Side-chain preferences of a nanobody modelled against a Deefgea DUF4376 protein

The starting design was a nanobody of 120 residues that sat against a largely helical surface of its target, a DUF4376 domain-containing protein from Deefgea. All structures and outcomes were computed rather than measured, with the effect of each change inferred from how a predictive model rated the interface.

Target sequence, possibly a single domain of the protein: MYQLTKNPDIVILIENGASIPRGHRWFNDYETWLAAGGVPLTVETDEELRQGMVTKINTWRDQQEAAGFVFGHAEHTWDGGVAVATRLQNSVKMPWLPAGFYWTDANNVDVPMTLEQLQQLIAAHDQAIFNQGFRIHDRQRTMKAEVEKLSGEALAGFVVGWPA

Starting design: QLQLVESGGGLVQPGGSLRLSCEASGFTFRGTPIAWYRQAPGKQRELVAFISFIDIPLYADSVKGRFTISRDNAKNTVYLQMNSLRPEDTAIYYCAKLSTTSGGRLEFYWGKGTPVTVSS

The predicted pose of the binder on its target:
């Protein structure tokens, strides 16, 4: 089984991935196979490659939406994300905080908190999670727009992710 | 099904006021964090005002003291009262919601926006 390339003088042997140029003895094997009724796989079109890239971008987006992150508040760095949101929601259900209540920052420092301070951390986390959601949404839209404009080698070399 | 519909934008002179509304449907409104973002021509969208799931408001520094976010759960509506408007407040204003799925993912949704122009 062979695959066509954009260069009509080169075909790929699927079994081992070898690129076979016209003039090589193995290109004669390809021509013999064609004459016997062989039908090679076509070149992947730019549109097929774009669809694959859009799928990769969507997978990347879903991974980022599920991942945790860090944010700054009150001179500390804190963990944020969906799991943290759940823990904060459960903590605020209490009518009062127990003595010695604290929240642990991203560097494993236990920070003593009043109820008012916890409520401010909750609000800061909600803002940070919104900002993260926006960054992810904006980035995936930017990547999809770029992929739409690219063709050929530039399209094939596109890298999904945050900018370098 | 799920919708956020902004309204109340328009043309206003500097120093004037507008009240934006974001009417929500298709989800549990009480306790859902809602934000107002804006986007000026040639700029990235930026957060303007935010109301947390415990109804604590937060504001961008550029609008503190001039803008007020509030929520009316009976009407499924979030408001942005904009006072002392300046030409730099000219933008398309969007409301957005964020929620979490049972599968542990963030879900982010936009409205279509309402334009605000501040000029003499």
């Amino acid at each position: 089984m062979y695959q066509l390339t954009k260069n009509p003088d080169i075909v790929i042997l699927i079994e081992n991935g070898a690129s076979i140029p016209r003039g090589h003895r193995w290109f004669n094997d390809y021509e013999t196979w064609l004459a016997a009724g062989g039908v090679p796989l076509t070149v992947e079109t730019d549109e097929e490659l774009r669809q694959g890239m859009v799928t990769k971008i969507n997978t990347w987006r879903d991974q980022q939406e599920a991942a945790g992150f860090v944010f700054g508040h009150a001179e500390h760095t804190w963990d944020g994300g969906v799991a943290v949101a759940t823990r904060l929601q459960n903590s605020v259900k209490m009518p009062w905080l127990p003595a010695g209540f604290y929240w642990t920052d991203a560097n494993n420092v236990d920070v003593p908190m009043t109820l008012e301070q916890l409520q401010q951390l909750i609000a800061a986390h909600d803002q940070a999670i919104f900002n993260q959601g926006f960054r992810i949404h904006d980035r995936q839209r930017t990547m999809k727009a770029e992929v739409e404009k690219l063709s050929g080698e530039a399209l094939a070399g596109f890298v999904v992710g945050w900018p370098a | 099904q799920l919708q956020l519909v902004e309204s109340g934008g328009g043309l206003v002179q500097p120093g004037g006021s507008l009240r934006l509304s974001c009417e929500a449907s298709g989800f549990t409104f009480r306790g859902t964090p809602i934000a107002w973002y804006r986007q000026a021509p040639g700029k990235q969208r930026e957060l303007v005002a935010f109301i947390s799931f415990i109804d604590i408001p937060l504001y961008a520094d550029s609008v503190k003291g001039r803008f007020t976010i509030s929520r009316d759960n009976a009407k499924n509506t979030v408001y942005l009262q904009m006072n002392s408007l300046r030409p730099e407040d000219t933008a398309i204003y969007y409301c957005a919601k964020l929620s979490t799925t049972s599968g542990g993912r963030l879900e982010f949704y936009w409205g279509k926006g309402t334009p605000v122009t501040v000029s003499s």

Residues are numbered sequentially along each chain, not by an antibody scheme. The binder's CDR2 lay along the target from Q119 to F130 and also reached Q89 and V92. Its CDR3 extended from target D62 and E65, across V82, to I129, F130, G133 and F134. Binder P33 and A35 in CDR1 met target F130, while the framework residues Y37, R45 and W110 gathered around target F134.

The first variant, I54→V in CDR2, came out behind the starting design in the prediction. The isoleucine had touched target V92, Q119 and I122. With valine, one carbon smaller, the binder could not be placed reliably, so no particular lost contact could be blamed.

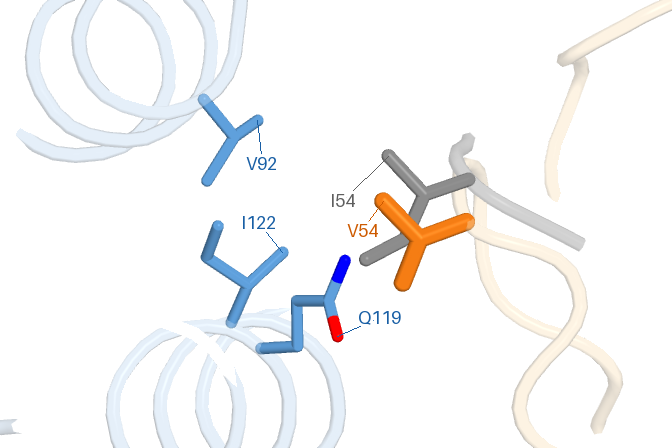
I54→V beside target V92, Q119 and I122, with the old side chain gray, the new one orange and target residues blue, as in all the close-ups. The close-ups each come from a single predicted structure, whose polar contacts are dashed; the discussion ignores those that don't recur across predictions.

In CDR3, F108→D was computed to be unfavorable. The original ring had rested on target F130, G133 and F134, and the variant had no dependable docked position. A carboxylate is costly to strip of water and was probably a poor partner for this nonpolar patch.

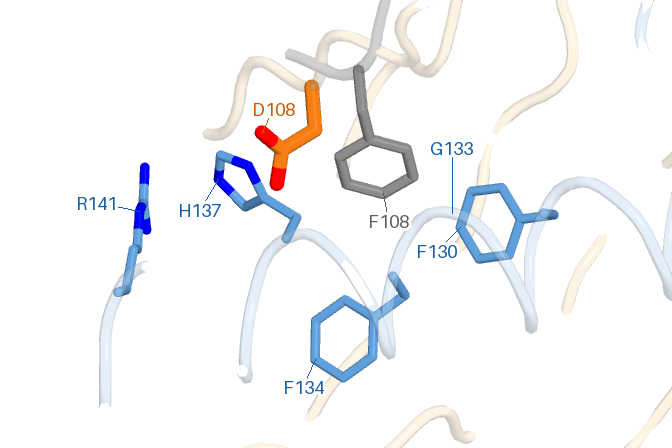
F108→D with target F130, G133, F134, H137 and R141.

F108→I, at the same position, also ranked lower than the start. Isoleucine kept the side chain hydrophobic, yet the binder's placement was again uncertain. This suggested that target F130, G133 and F134 called for the size or flat face of a ring, which can lie close to a helix where glycine leaves room.

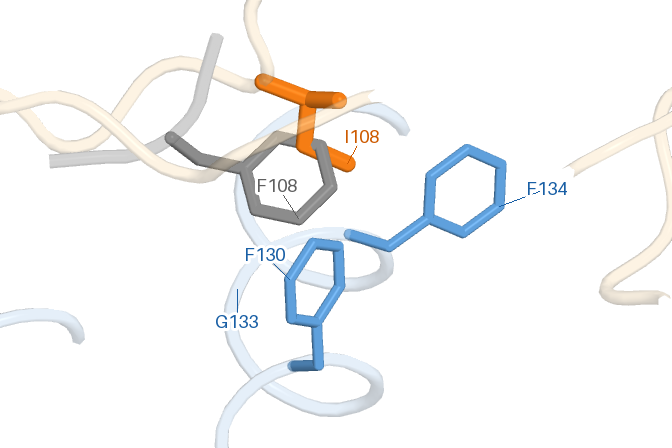
F108→I against target F130, G133 and F134.

Pairing P33→Y in CDR1 with F108→Q had a negative predicted effect. Both original residues had contacted target F130, and no trustworthy arrangement of the complex emerged without them. Loss of the F108 ring was a plausible cause, although the bulky tyrosine could also have contributed.

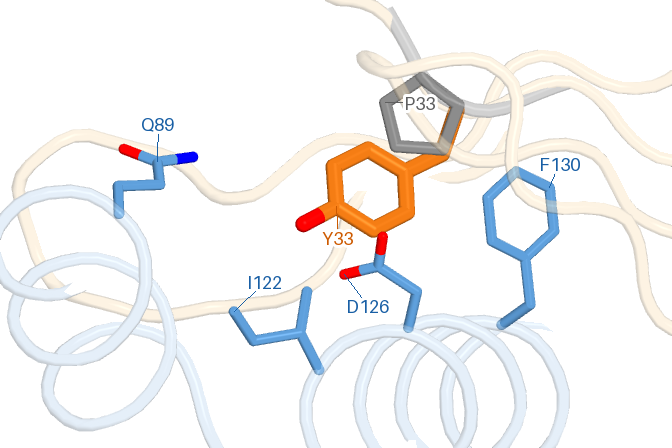
P33→Y near target Q89, I122, D126 and F130, with the variant laid onto the earlier design's pose.

The CDR3 changes T100→M and L106→N were together predicted to be tolerated, ranking about level with the start, and were not kept. Threonine had touched target V82, whereas methionine found no consistent partner. Asparagine gave up the leucine's contacts with target V82 and I129 but stayed against E65, with which it gained a backbone hydrogen bond. Binder P33 also reached target D126, while F53 and I54 parted from target V92. These gains and losses may have cancelled.

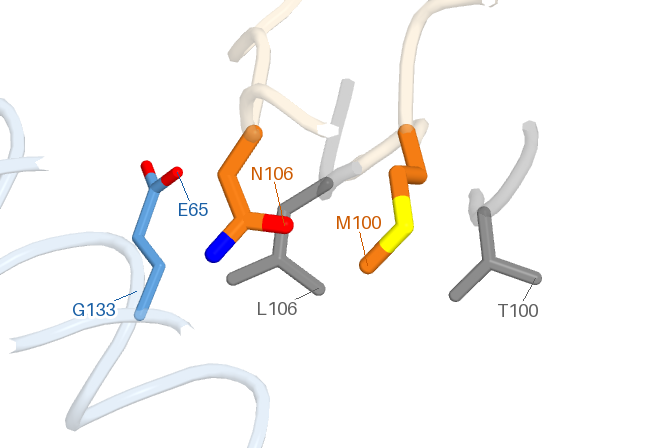
L106→N and T100→M with target E65 and G133, the old binder laid onto the new pose.

F53→N in CDR2 was predicted to be damaging. Phenylalanine had lain against target Q89, V92, I122 and D126 and made a backbone hydrogen bond with D126. The asparagine variant gave no reliable complex, leaving it unclear whether the missing ring or the new amide was responsible.

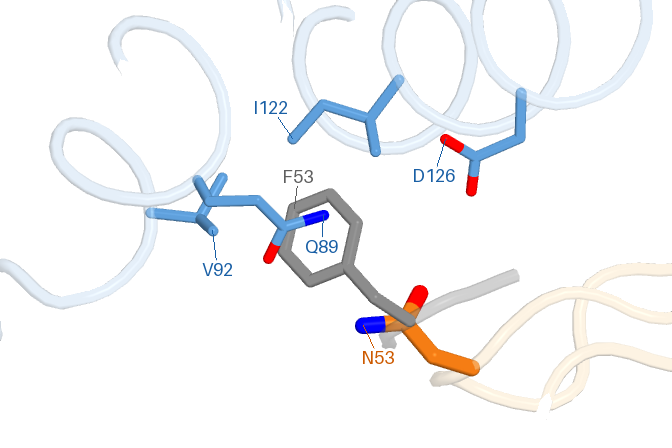
F53→N among target Q89, V92, I122 and D126.

With T100→H the prediction was essentially unchanged, and threonine was retained. Histidine preserved the contact with target V82, although binder P33, R45 and L106 lost contacts with target F130, F134 and V82, respectively. Taken with the methionine variant, this suggested that position 100 was permissive.

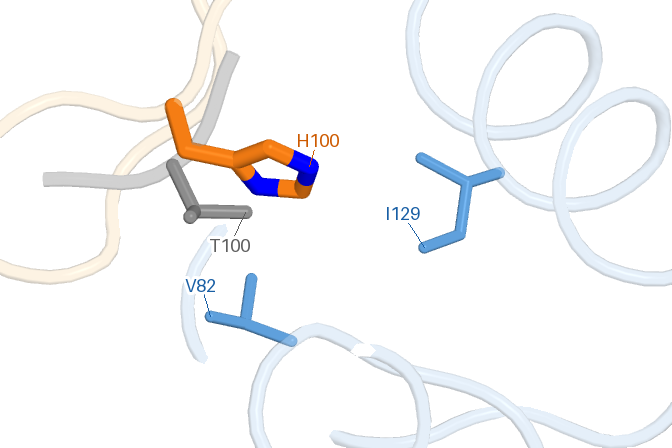
T100→H beside target V82 and I129.

The CDR2 change L58→I was computed to be neutral and was not carried forward. Both isomers rested against target A123 and Q127, so moving the branch point apparently offered the target much the same nonpolar surface.

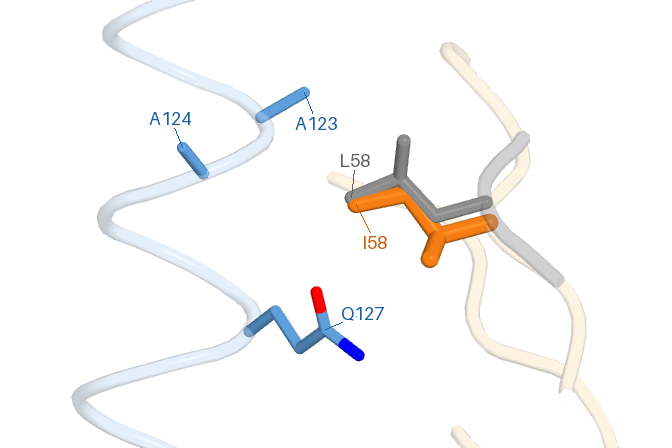
L58→I with target A123, A124 and Q127.

A variant combining L58→R and F108→A came out behind in the prediction. It put a long, charged side chain where leucine had met target A123 and Q127, and cut the ring facing target F130 and F134 down to a methyl group. Its docking was too uncertain to interpret. The outcome matched the other replacements of F108, but the arginine's share could not be separated.

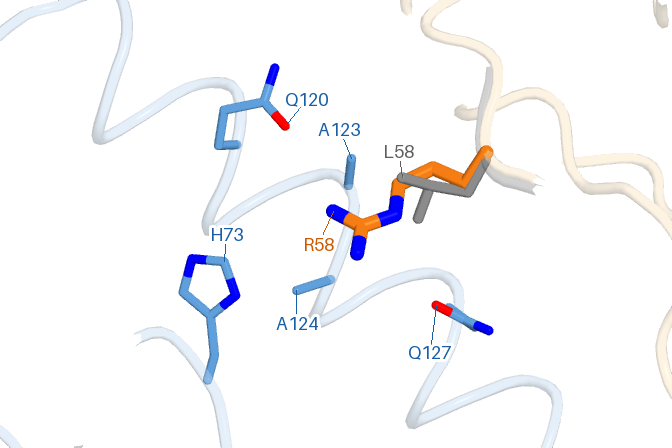
L58→R near target H73, Q120, A123 and Q127, with the variant laid onto the earlier design's pose.

The predicted effect of S52→N in CDR2 was negative, and the start remained the best design so far. Serine had sat against target A123 and D126. There may have been too little room beside that helix for an amide, though the variant yielded no dependable structure in which to check.

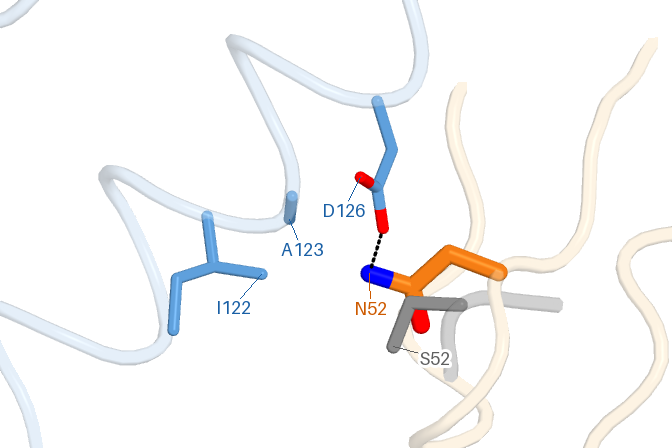
S52→N next to target I122, A123 and D126.

Made together, F53→S and L106→Y ranked far higher than the start, and this variant became the best design so far. Serine gave up the phenylalanine's packing but kept the backbone hydrogen bond with target D126 and added hydrogen bonds to Q89 and D126. Tyrosine retained the leucine's contacts with target E65, V82 and I129, extended to Q132, G133 and I136, and gained a backbone hydrogen bond with E65. Elsewhere, binder P33 met target D126 and binder L98 met target G133, while Y37 and R45 left target F134 and I54 left target V92. A small hydroxyl plausibly suited the polar site and a large ring the broader surface between helices, but neither change was tested alone, so the credit belonged to the pair.

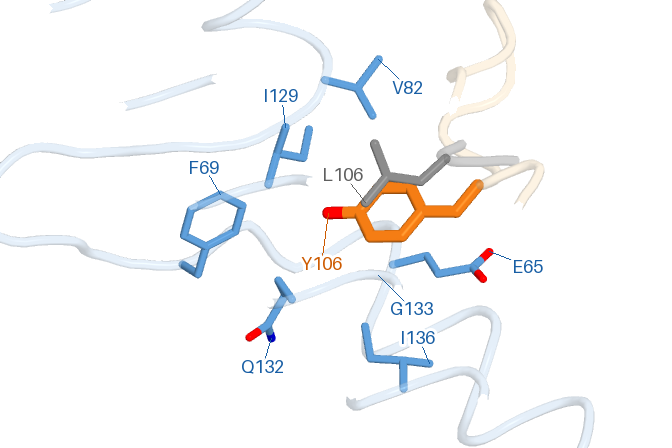
L106→Y among target E65, F69, V82, I129, Q132, G133 and I136.

On this new background, R105→N in CDR3 made little difference to the prediction, and arginine stayed. It had formed salt bridges in the acidic patch of target D62 and E65, which asparagine only grazed. However, it had also lain near the positive target R61, and relief of that repulsion may have offset the loss. So may the contacts gained by binder Y37 with target F134 and by binder F108 with target G133.

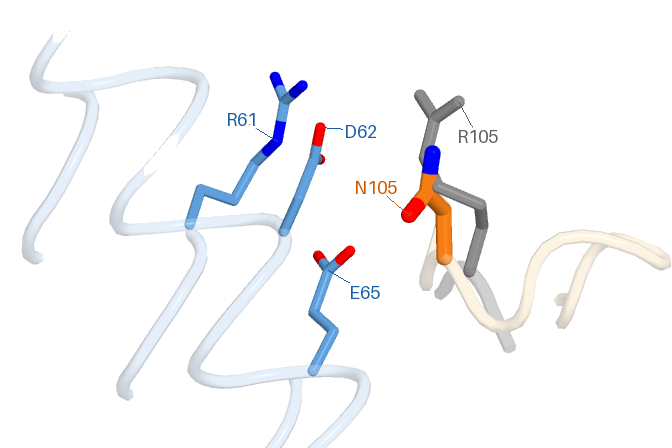
R105→N facing target R61, D62 and E65.

S53→T was computed to be unfavorable relative to the best design so far. Threonine made the same hydrogen bonds to target Q89 and D126 and also pressed against D126, while binder P33 lost its contact with that aspartate. The extra methyl group may have disturbed a close fit, since preserving the hydrogen bonds was not enough.

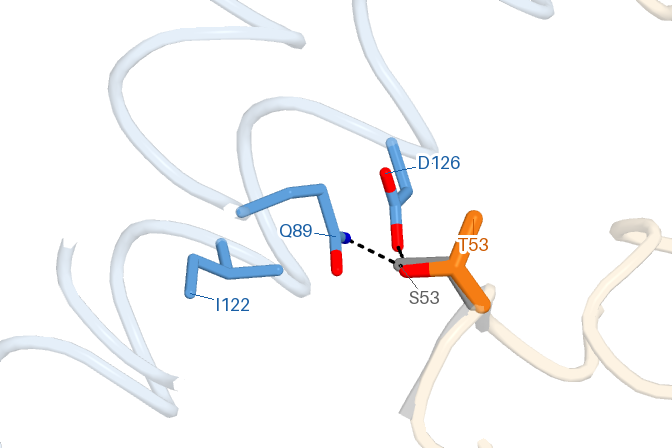
S53→T with target Q89, I122 and D126.

The combination of S52→D in CDR2 and L98→N in CDR3 was predicted to be severely damaging. Aspartate still touched target A123 and D126 but placed its negative charge beside that of D126. Leucine had covered target I129, F130 and G133, whereas asparagine lay only against F130 and hydrogen bonded to the backbone of I129. Binder I56 also lost target Q119 and A123. Charge repulsion and reduced nonpolar contact were both likely costs, in unknown proportion.

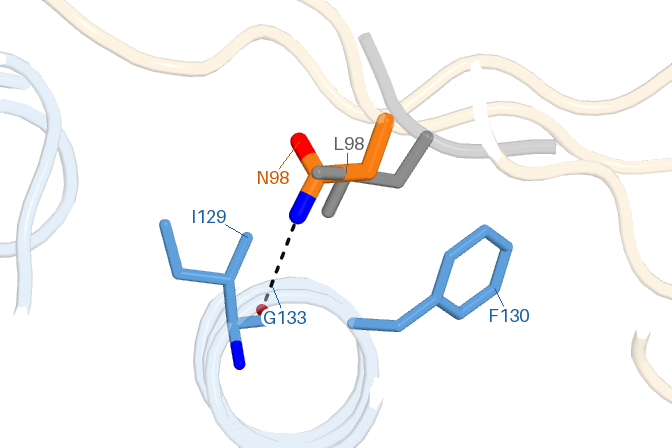
L98→N against target I129, F130 and G133.

G104→L in CDR3 ranked lower than the best design so far. Glycine had only skimmed target E65, A66 and V82, and leucine did no more than brush E65 and A66. Binder R105 and F108 gained contacts with target E65 and G133, respectively, but Y106 lost its backbone hydrogen bond with target E65. Glycine may have allowed a loop shape that positioned its neighbors well.

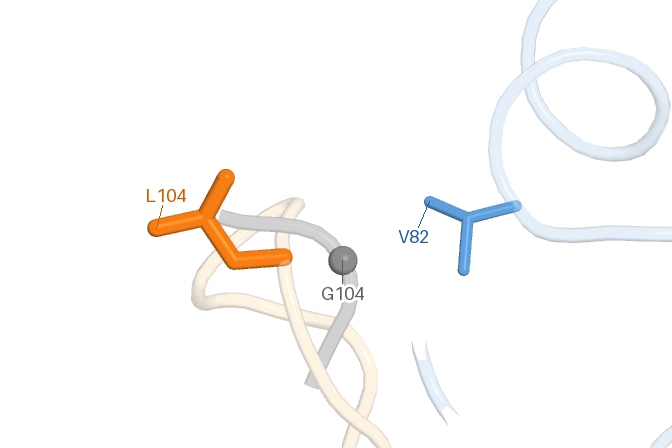
G104→L near target V82.

For F50→N in CDR2 with G104→Y, the predicted effect was negative. The phenylalanine had lain across target D126, Q127 and F130, which the shorter asparagine scarcely reached, and the tyrosine made only glancing contact with target E65. Binder Y37 and L98 also lost target F130 and G133, respectively. Removing the ring, replacing the glycine or both could have accounted for the result.

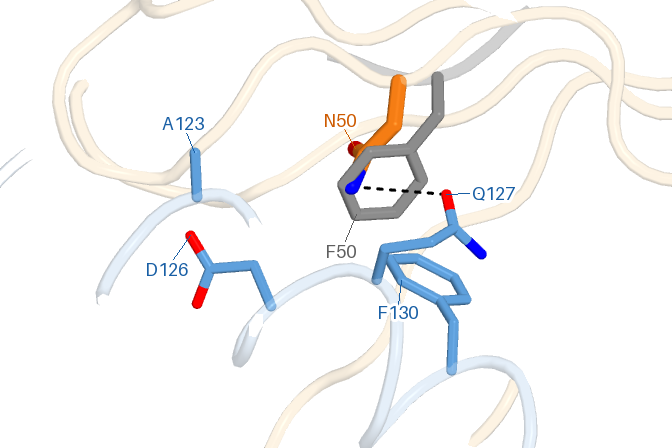
F50→N with target A123, D126, Q127 and F130.

I54→V, now made alongside S53 and Y106, came out ahead in the prediction and was carried forward. Valine touched target Q119 and I122 just as isoleucine had. Around it, binder Y37, I56 and F108 gained contacts with target F134, Q120 and G133, respectively, while binder L98 lost G133. The local contacts did not explain why a change that had ranked lower in the starting design now ranked higher. Perhaps the shorter side chain let the binder settle differently once the neighboring ring at position 53 was gone.

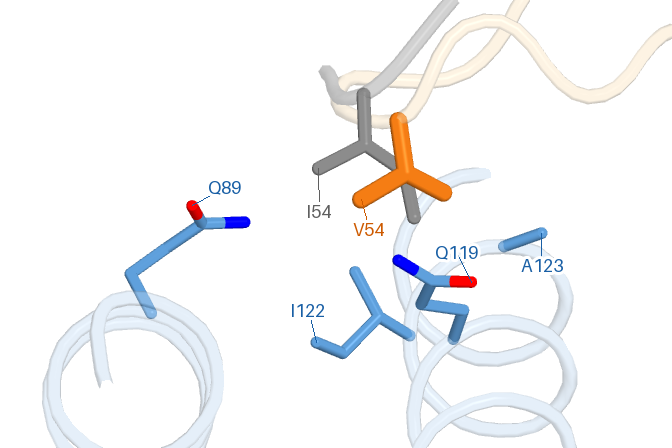
I54→V beside target Q89, Q119, I122 and A123.

Added to that design, L58→T was predicted to be advantageous and was kept. Leucine had by then rested only against target Q127, and threonine replaced that contact with a hydrogen bond to the same residue, although binder I56 lost target Q119. Given the neutral result with isoleucine in the starting design, the benefit probably came from offering the glutamine a hydroxyl partner rather than from side-chain branching.

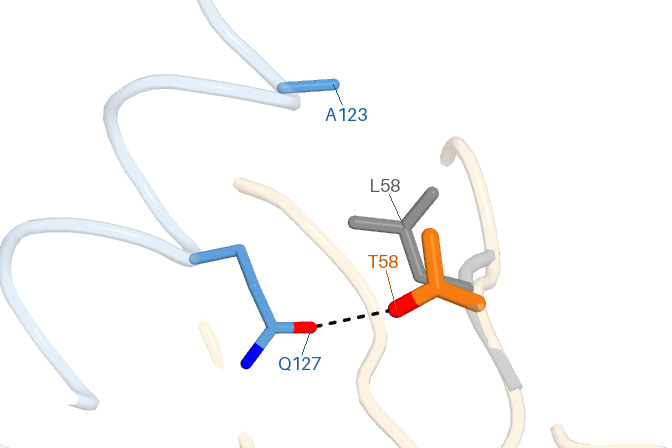
L58→T with target A123 and Q127.

The best design overall thus carried F53→S, I54→V, L58→T and L106→Y. It ranked far higher than the start, and its interface was predicted with moderate confidence.

Final design: QLQLVESGGGLVQPGGSLRLSCEASGFTFRGTPIAWYRQAPGKQRELVAFISSVDIPTYADSVKGRFTISRDNAKNTVYLQMNSLRPEDTAIYYCAKLSTTSGGRYEFYWGKGTPVTVSS

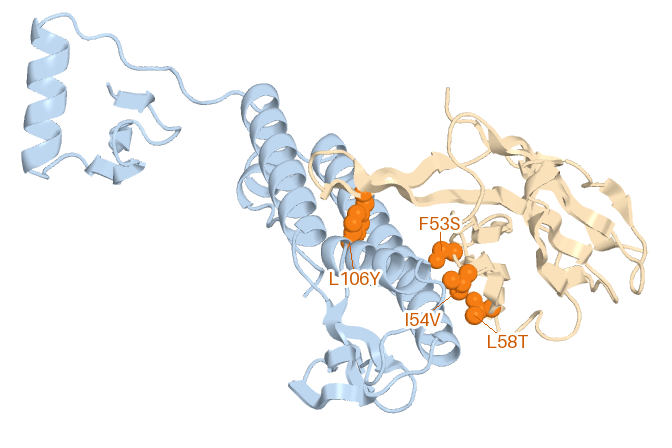
The whole final complex, with the target pale blue, the binder pale orange and the side chains that differ from the start as orange spheres.

The predictions favored a binder that covered the target's nonpolar stretch from I129 to I136 with aromatic and aliphatic side chains. Binder F108 was the clearest case, lying over target F130, G133, F134 and H137 in the final design, and every variant that replaced it fell behind. Binder F50 and L98 met target F130, and Y106 spanned from target E65 and V82 to I136, although the evidence for these three came only from paired changes. Framework Y37 and W110 completed the cover over target F134 but were never varied.

Where the target presented Q89, D126 and Q127, the predictions favored small hydroxyl side chains on the binder: serine at 52, serine rather than threonine at 53 in the presence of Y106, and threonine at 58. Valine was preferred at 54 only after S53 and Y106 were in place, so a change rejected in one background can merit retesting in another. Binder positions 100 and 105 accepted the substitutions tried. The predictions argued against removing the ring at 108, enlarging the serines at 52 or 53, or putting bulk in place of glycine at 104, and, less certainly, against placing a negative charge beside target D126 or short polar residues over target F130.